# Fitting an antibody to a mixed greasy and charged site on UPF0102 protein E3J79_02255

The target is the bacterial UPF0102 protein E3J79_02255, and the binder is an antibody Fv made of two chains, VH and VL. The site poses a mixed chemical problem: greasy aromatic and aliphatic side chains lie among charged ones, and exposed backbone offers hydrogen bonds. A binder must cover the greasy parts without leaving the polar ones unanswered.

All structures and outcomes described here were computed, not measured. Residue numbers run sequentially along each chain.

Target sequence: MITKQKALGNRGEKLVADKLEKQGFTILARNYRKQFGEIDLIASNKDLLIFVEVKLRSSNNIDLAELIVPVKQRRISAAAKAYIAEKNYTNKFCRFDVALIYTAADTPCITYIANAFYVCD

Starting design: VH: QVQLQQPGTELVKPGASVKLSCKASGYTSTSSLMHWVKQRPGQGLEWIGHINTSNGRTNYNEKFKRMATLTVDKSSSTAYMQLSSLTSEDSAVYYCAREDRPKGQTQMYWGQGTSVTVSS VL: EIQMTQTTSSLSASLGDRVTISCRASQDTFNNLNWYQQKPDGTVKLLIYYAQILHSGVPSRFSGSGSGTDYSLTISNLEQEDIATYFCQQFLDLRPTFGGGTKLEIK

Predicted complex (target, then binder):
Amino acid sequence: MITKQKALGNRGEKLVADKLEKQGFTILARNYRKQFGEIDLIASNKDLLIFVEVKLRSSNNIDLAELIVPVKQRRISAAAKAYIAEKNYTNKFCRFDVALIYTAADTPCITYIANAFYVCD
Amino acid sequence: QVQLQQPGTELVKPGASVKLSCKASGYTSTSSLMHWVKQRPGQGLEWIGHINTSNGRTNYNEKFKRMATLTVDKSSSTAYMQLSSLTSEDSAVYYCAREDRPKGQTQMYWGQGTSVTVSS
Amino acid sequence: EIQMTQTTSSLSASLGDRVTISCRASQDTFNNLNWYQQKPDGTVKLLIYYAQILHSGVPSRFSGSGSGTDYSLTISNLEQEDIATYFCQQFLDLRPTFGGGTKLEIK
Repeated sequence: MITKQKALGNRGEKLVADKLEKQGFTILARNYRKQFGEIDLIASNKDLLIFVEVKLRSSNNIDLAELIVPVKQRRISAAAKAYIAEKNYTNKFCRFDVALIYTAADTPCITYIANAFYVCD
Repeated sequence: QVQLQQPGTELVKPGASVKLSCKASGYTSTSSLMHWVKQRPGQGLEWIGHINTSNGRTNYNEKFKRMATLTVDKSSSTAYMQLSSLTSEDSAVYYCAREDRPKGQTQMYWGQGTSVTVSS
Repeated sequence: EIQMTQTTSSLSASLGDRVTISCRASQDTFNNLNWYQQKPDGTVKLLIYYAQILHSGVPSRFSGSGSGTDYSLTISNLEQEDIATYFCQQFLDLRPTFGGGTKLEIK
């Protein structure tokens, strides 16, 4: 059964994907999952491969200290390494981004944080 | 405190190459970006590129791809930018800037810049 | 690529003034925008990141605001040490770009 929160999250991920496409990215994967980690969106353009975490927020304020905790960063990084190896993308620059979705208004607001964290080894 | 040491000046002849250094000291995270920025006299700032200091992956401004090469030496905590086939238009101050994201917060520090003069 | 415009290249103000420096992007940067201070001796420091967050050690008289394509840096209670050139920079896309700079002088 789909809850209101899950339905809003699915809409938020689609809106982020649509914005990325308008920015010239091709969406390569959605909800890429491994036992050791997962990534909400994977996209690329000519030179860049990005891994995007989409977070639903109840406030439009940014709290960078709580954006992505170290455990989550390691899980996303591990899944990204698996994806790169699986698809042989070893020559692209990789970037880890966060999209924050604020849904209190009639139209969801997206705050996009490029380079939210870097690969830890 | 993170500090970035750059040589103050370099005098180079047209057509030659130069290798600029940027030595980091102080606490350094396992992963960071080292940026390089050009500023011609009396003009604004131009981003040249960056390098991930942990894995050596680079990203270049297309304008500089043919002349700039970024590398890192992790054992000496030194980043390098080699500029090749220099002309008088390459006379500028070249900055390095290190960007870290501890606890998701941006920490960024700039070197003092290297003044490169290309003279005939 | 995203172009950044600072239409005011030079600005004069008095000590204690409130000064606002503007920056316009050619497209929405989603607040992926930094402000830098370059002192006359060439020293560069990050002041503001993500359009509104103060970098560590930056005095609270500096603040950033704006969204979409229009951003501002405000300096309240201007001090002598604030003589500098101020640059905005977007970092949303692959190639970060800078505004042309606004030189601030004190009368």

On the target, Lys19 and Gln23 sat on a helix, Phe93, Arg95, Tyr112 and Ile113 on strands, and Leu64 and the stretch from Ala114 to Val119 in loops. In the starting model, VH mainly faced Phe93, Asn115 and Tyr118, while VL covered Lys19, Leu64, Tyr112 and Ala114. Each mutant below was compared with the incumbent, the best design up to that point.

## VH Glu99Phe, VL Gln27Thr, VL Gln52Leu

VH Glu99, in CDR-H3, hydrogen-bonded to target Tyr118. VL Gln27, in CDR-L1, only grazed target Gln23, and VL Gln52, in CDR-L2, only grazed Ile62. The substitutions brought in an aromatic ring, a shorter polar side chain and a greasy one.

This mutant was a poorer predicted binder than the starting design, which remained the incumbent. Its complex was not modelled reliably enough to read new contacts. Phenylalanine's side chain cannot hydrogen-bond as glutamate's can, which may have contributed, but the three substitutions were not separated.

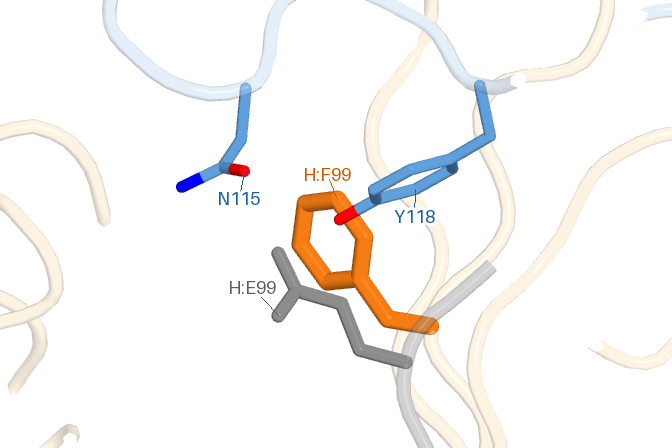
VH Glu99Phe near target Asn115 and Tyr118, with the old side chain in gray, the new one in orange and the target's residues in blue. Each close-up shows one of several predicted models, with close polar atoms joined by dashes; only those that persist from model to model count as bonds in the text.

## VH Asn52Leu, VH Lys103Gly, VL Phe30Met

VH Asn52, in CDR-H2, had no steady contact with the target. VH Lys103, in CDR-H3, brushed target Leu64 and Ala65. VL Phe30, in CDR-L1, lay against Lys19 and Tyr112.

The mutant was a far better predicted binder and became the incumbent. VH Leu52 now packed against target Tyr118, VH Gly103 touched Leu64 and Leu67 lightly, and VL Met30 kept its predecessor's two partners. Elsewhere, VL Asp28 formed a salt bridge with Lys19, and VL Asn32 packed against Ala114. VH Glu99 exchanged its side-chain hydrogen bond to Tyr118 for one from its backbone, and VH Arg101 lost some contacts. A greasy leucine beside an aromatic ring is a plausible part of the gain, though no single substitution can be credited.

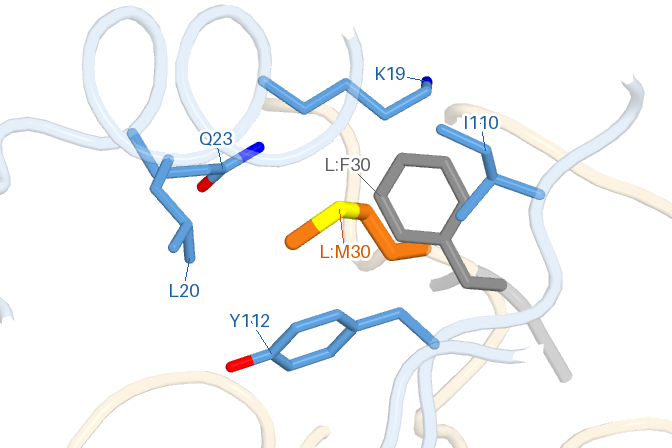
VL Phe30Met near target Lys19, Leu20, Gln23, Ile110 and Tyr112.

## VL Tyr49Gly

VL Tyr49, a framework residue next to CDR-L2, made slight contact with target Leu64. Glycine removed its whole side chain.

As a predicted binder, the mutant was about equal to the incumbent, which stayed in place. Gly49 had no steady contact, while VL Tyr50 now packed against Leu64 and VH Gln105 against Ala65. The tyrosine had touched so little that its loss probably cost little.

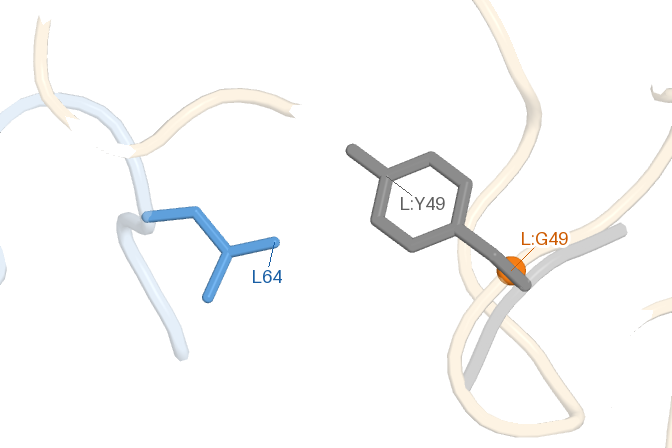
VL Tyr49Gly near target Leu64.

## VH Arg101Lys

VH Arg101, in CDR-H3, hydrogen-bonded through its side chain to the backbone of target Asn115 and packed against Tyr118. Lysine kept the positive charge on a different side chain.

This mutant was a better predicted binder and replaced the incumbent. Lys101 preserved both interactions and also packed against Asn115. Farther off, VH Arg57 gained a hydrogen bond to the backbone of target Thr90 and packing against Phe93, and VL Tyr50 packed against Leu64. As the only change, the substitution earns the credit. Both residues are positive, so charge alone does not explain it; the added contacts may have helped.

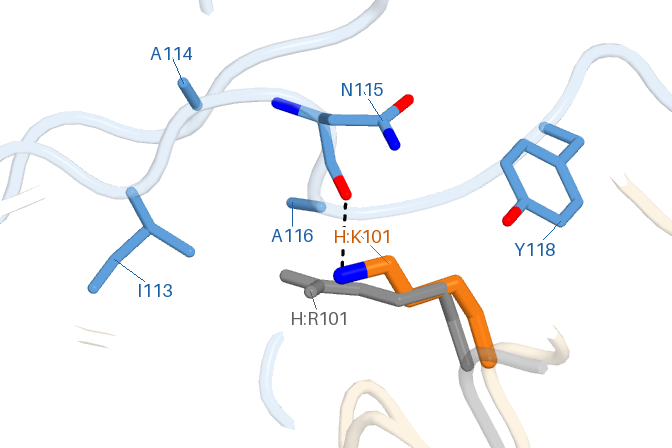
VH Arg101Lys near target Ile113, Ala114, Asn115, Ala116 and Tyr118.

## VH Ser32Arg

VH Ser32, in CDR-H1, lightly touched target Tyr118. Arginine brought a much larger, positively charged side chain to the same place.

The result was a poorer predicted binder, so the incumbent stood. Arg32 still made only light contact with Tyr118. On VL, Tyr50 lost its packing against target Leu64, Phe91 its backbone hydrogen bond to Arg95, and Leu92 its packing against Gln23. The contacts do not show why changes on VH should have reached VL.

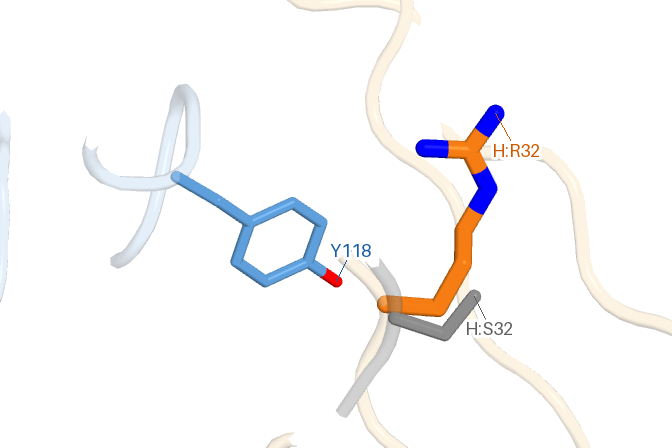
VH Ser32Arg near target Tyr118.

## VH Arg57Leu, VH Asn59Val, VL Leu94Tyr

VH Arg57, in CDR-H2, hydrogen-bonded to the backbone of target Thr90 and Lys92 and packed against Thr90 and Phe93. Nearby, VH Asn59 also packed against Phe93. VL Leu94, in CDR-L3, lay against target Asp47 and Leu48.

The mutant was about as good a predicted binder as the incumbent and was not carried forward. Leu57 packed against target Asn91 and Phe93 but gave up the hydrogen bonds, Val59 stayed on Phe93, and Tyr94 added a hydrogen bond to Asp47. VL also lost two hydrogen bonds, from Gln27 to Gln23 and from the backbone of Phe91 to Arg95. Gains and losses may have offset each other, but the group hides any opposing effects.

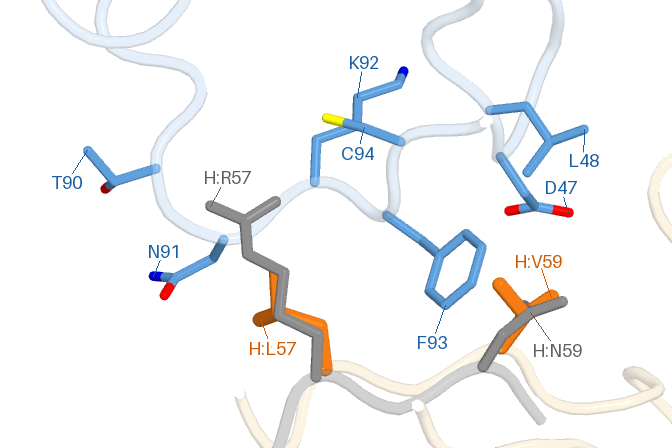
VH Arg57Leu and VH Asn59Val near target Asp47, Leu48, Thr90, Asn91, Lys92, Phe93 and Cys94.

## VH Gly104Ala, VL Phe91Tyr, VL Leu92Phe

VH Gly104, in CDR-H3, grazed target Leu64 and Ala116. In CDR-L3, VL Phe91 made a backbone hydrogen bond to target Arg95 and packed against Ala114. VL Leu92 packed against Gln23 and Tyr112, with its own backbone hydrogen bond to Arg95.

Together the substitutions made a better predicted binder, the new incumbent. Ala104 packed against target Leu67 and Ala116. Phe92 kept its predecessor's contacts and reached Phe25, whereas Tyr91 touched Arg95 and Ala114 only lightly. VL Tyr50 also gained packing against Ile62 and Thr111, while VH Arg57 lost its hydrogen bond to Thr90 and its packing against Phe93. The larger greasy surface at VL position 92 may have helped, but its share cannot be isolated.

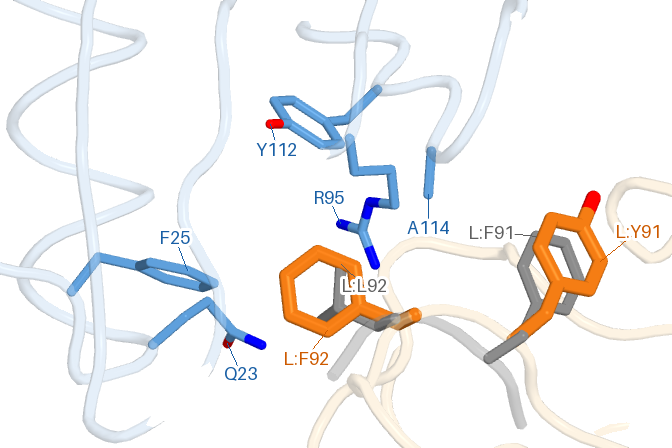
VL Leu92Phe and VL Phe91Tyr near target Gln23, Phe25, Arg95, Tyr112 and Ala114.

## VH Lys101Ser, VL Asp28Tyr, VL Asn32Phe

VH Lys101 hydrogen-bonded to the backbone of target Asn115 and packed against Tyr118. In CDR-L1, VL Asp28 formed a salt bridge with Lys19, and VL Asn32 hydrogen-bonded to the backbone of Tyr112 and Ala114 while packing against Ala114.

This was a far poorer predicted binder, and the incumbent was kept. No reliable complex emerged from which to read new contacts. The substitutions removed two charges and a polar amide from positions that had used them, a likely but unseparated cause.

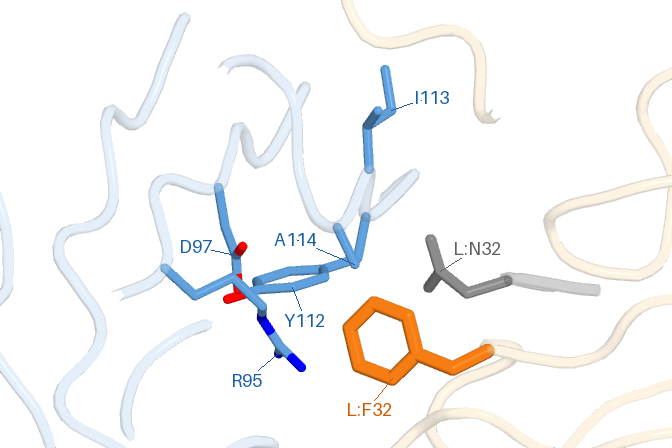
VL Asn32Phe near target Arg95, Asp97, Tyr112, Ile113 and Ala114.

## VH Ser31Gly, VH Arg57Lys, VH Thr58Ser

All three residues made only light contact. Ser31, in CDR-H1, grazed target Tyr118 and Val119; Arg57 and Thr58, in CDR-H2, grazed Thr90 and Phe93, respectively.

The mutant matched the incumbent as a predicted binder, without displacing it. Gly31 still touched Tyr118, and Lys57 and Ser58 kept their light contacts. A new salt bridge joined VL Arg95 to target Asp47. With so little contact at the changed positions, a small combined effect is unsurprising.

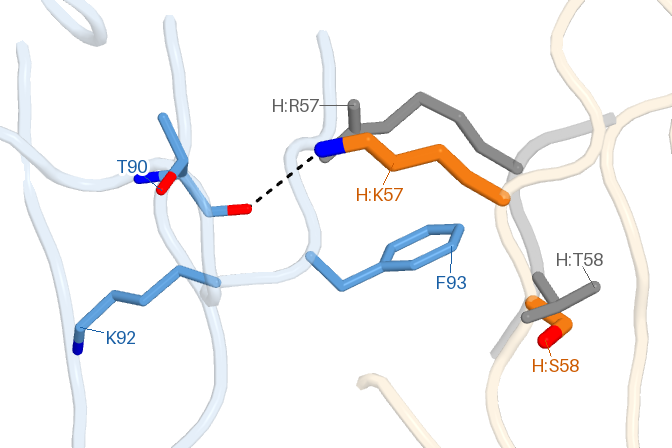
VH Arg57Lys and VH Thr58Ser near target Thr90, Lys92 and Phe93.

## VL Met30Glu

VL Met30 packed against target Lys19, Gln23 and Tyr112. Glutamate exchanged that greasy side chain for a negatively charged one beside a lysine.

The mutant was about as good a predicted binder, so methionine remained. Glu30 formed a salt bridge with Lys19 and a hydrogen bond to Gln23, but no longer packed against Tyr112. VL Asp28 lost its own salt bridge with Lys19. The new charge pairing may simply have balanced what was given up.

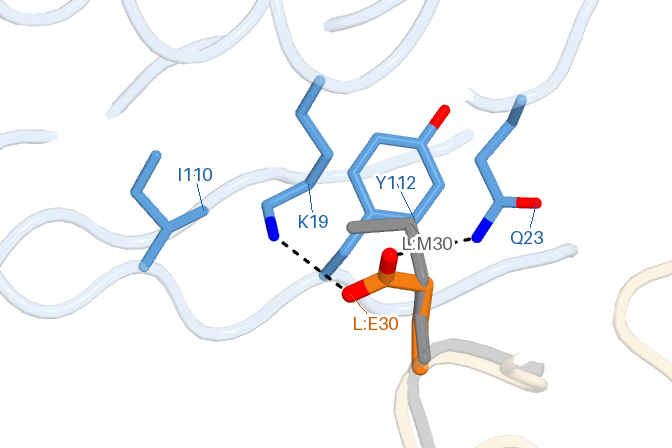
VL Met30Glu near target Lys19, Gln23, Ile110 and Tyr112.

## VL Asp28Pro, VL Tyr50Trp, VL Leu94Phe

VL Asp28 held its salt bridge with Lys19. VL Tyr50, in CDR-L2, packed against target Ile62, Thr111, Tyr112 and Ile113 and hydrogen-bonded to the backbone of Tyr112. VL Leu94 packed against Asp47 and Phe93.

The combination was a far poorer predicted binder, leaving the incumbent unchanged. Pro28 made a backbone hydrogen bond to target Gln23 in place of the salt bridge. Trp50 kept its hydrogen bond yet packed only against Thr111, while Phe94 added Leu48 to its partners. Proline has no charge to pair with Lys19, a plausible part of the loss that the group does not isolate.

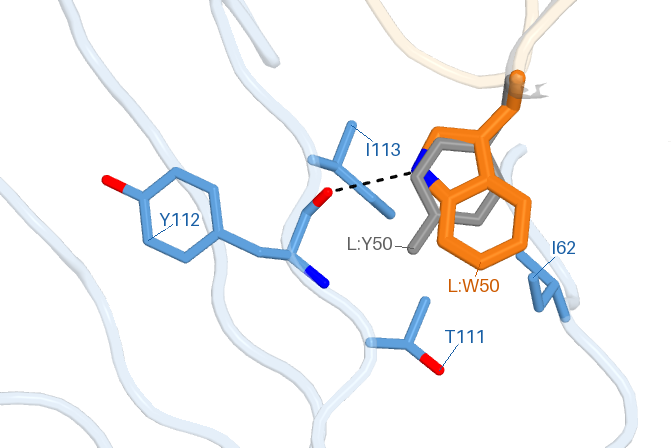
VL Tyr50Trp near target Ile62, Thr111, Tyr112 and Ile113.

## VH Ser31Thr, VH Asn59Ser, VL Tyr50Gly

VH Ser31 grazed target Tyr118 and Val119, VH Asn59 packed against Phe93, and VL Tyr50 held its broad patch and hydrogen bond to the backbone of Tyr112.

This mutant was a poorer predicted binder, and the incumbent held. Thr31 now packed against Tyr118 and Ser59 stayed on Phe93, but Gly50 had no steady contact. VL Ile53 also lost its packing against Leu64. Removing the tyrosine side chain probably hurt, though the other two substitutions were present as well.

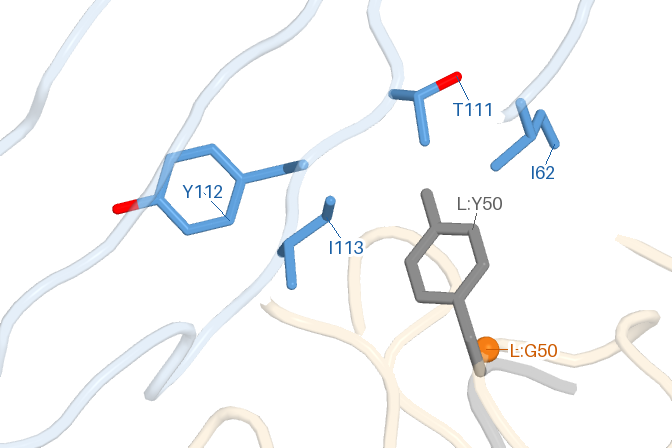
VL Tyr50Gly near target Ile62, Thr111, Tyr112 and Ile113.

## VH Asn59Gln, VL Tyr49Val, VL Tyr50Val

VH Asn59 again started on target Phe93, VL Tyr49 grazed Leu64, and VL Tyr50 had the contacts just described. Glutamine lengthened the first side chain; valine replaced both tyrosines.

This too was a poorer predicted binder than the incumbent, which was retained. Gln59 only brushed Phe93, Val49 still grazed Leu64, and Val50 touched Leu64 and Thr111 lightly. VL Ile53 gained packing against Ile62. Valine lacks tyrosine's ring and hydroxyl, a likely handicap at position 50, but the group leaves its share uncertain.

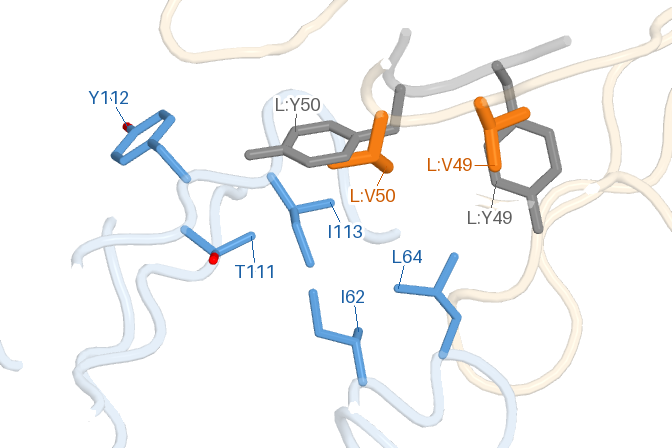
VL Tyr50Val and VL Tyr49Val near target Ile62, Leu64, Thr111, Tyr112 and Ile113.

## VH His50Asp, VL Asp28Tyr, VL Met30Ala

VH His50, in CDR-H2, packed against target Phe93. VL Asp28 paired with Lys19, and VL Met30 packed against Lys19, Gln23 and Tyr112.

The mutant was a far poorer predicted binder, and the incumbent stayed. Asp50 had no steady contact. Tyr28 hydrogen-bonded to Lys19 and packed against Lys19 and Gln23, while Ala30 only grazed Tyr112. VL Phe92 lost its packing against Phe25. Putting a charged residue in place of an aromatic one beside Phe93 may have been costly, but the loss cannot be divided among the three.

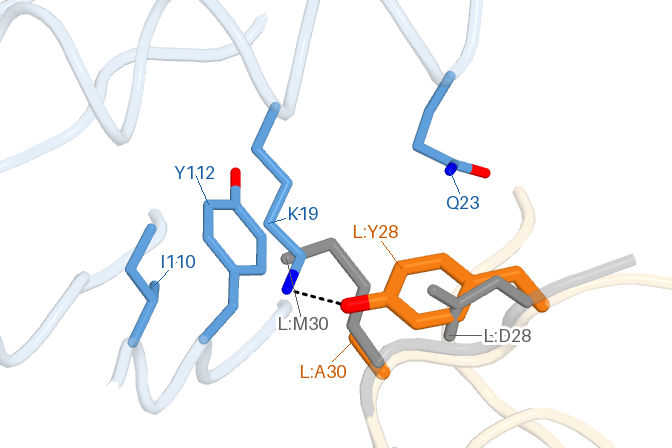
VL Asp28Tyr and VL Met30Ala near target Lys19, Gln23, Ile110 and Tyr112.

## The final design

The best design overall was the incumbent carrying VH Asn52Leu, Arg101Lys, Lys103Gly and Gly104Ala with VL Phe30Met, Phe91Tyr and Leu92Phe. It was a far better predicted binder than the starting design, and its interface was modelled with confidence.

Final design: VH: QVQLQQPGTELVKPGASVKLSCKASGYTSTSSLMHWVKQRPGQGLEWIGHILTSNGRTNYNEKFKRMATLTVDKSSSTAYMQLSSLTSEDSAVYYCAREDKPGAQTQMYWGQGTSVTVSS VL: EIQMTQTTSSLSASLGDRVTISCRASQDTMNNLNWYQQKPDGTVKLLIYYAQILHSGVPSRFSGSGSGTDYSLTISNLEQEDIATYFCQQYFDLRPTFGGGTKLEIK

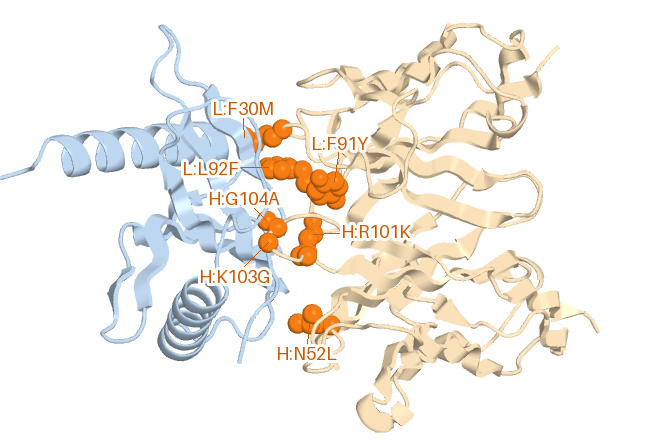
The whole final complex, with the target in pale blue, the binder in pale orange and the side chains that differ from the start as orange spheres.

## What this target wants from a binder

On VH, the predictions favor lysine at position 101, where it beat arginine in a direct comparison and reached the backbone of target Asn115. Serine there appeared only in a much poorer group. Leucine at 52 and alanine at 104 offer small greasy surfaces to Tyr118 and to Leu67 and Ala116, but both arrived in groups. His50 looks worth keeping against Phe93, with aspartate a suspect choice. Arginine at 32, tested alone, is best avoided. Position 57 appears tolerant: leucine and lysine each came in groups that changed little.

On VL, Tyr50 looks like a central contact, combining an aromatic ring with a hydrogen bond to the target's backbone. Tryptophan, glycine and valine all appeared in poorer groups, though never alone. Asp28 suits the positive charge of Lys19, and tyrosine and proline there came only in much poorer groups. Asn32 offers polar contact with the backbone of Tyr112 and Ala114, and phenylalanine is a doubtful swap. At position 30, methionine and glutamate performed alike, so either packing or charge pairing can serve, while alanine is doubtful. Phenylalanine at 92 fits the greasy area around Phe25 and Tyr112. Tyr49 seems dispensable, since glycine alone made little difference.

Overall, the predictions favor greasy side chains over the aromatic patches, a negative charge facing Lys19, and polar side chains where the target's backbone is open. They advise against giving up those matched contacts for bulk or charge that finds no partner.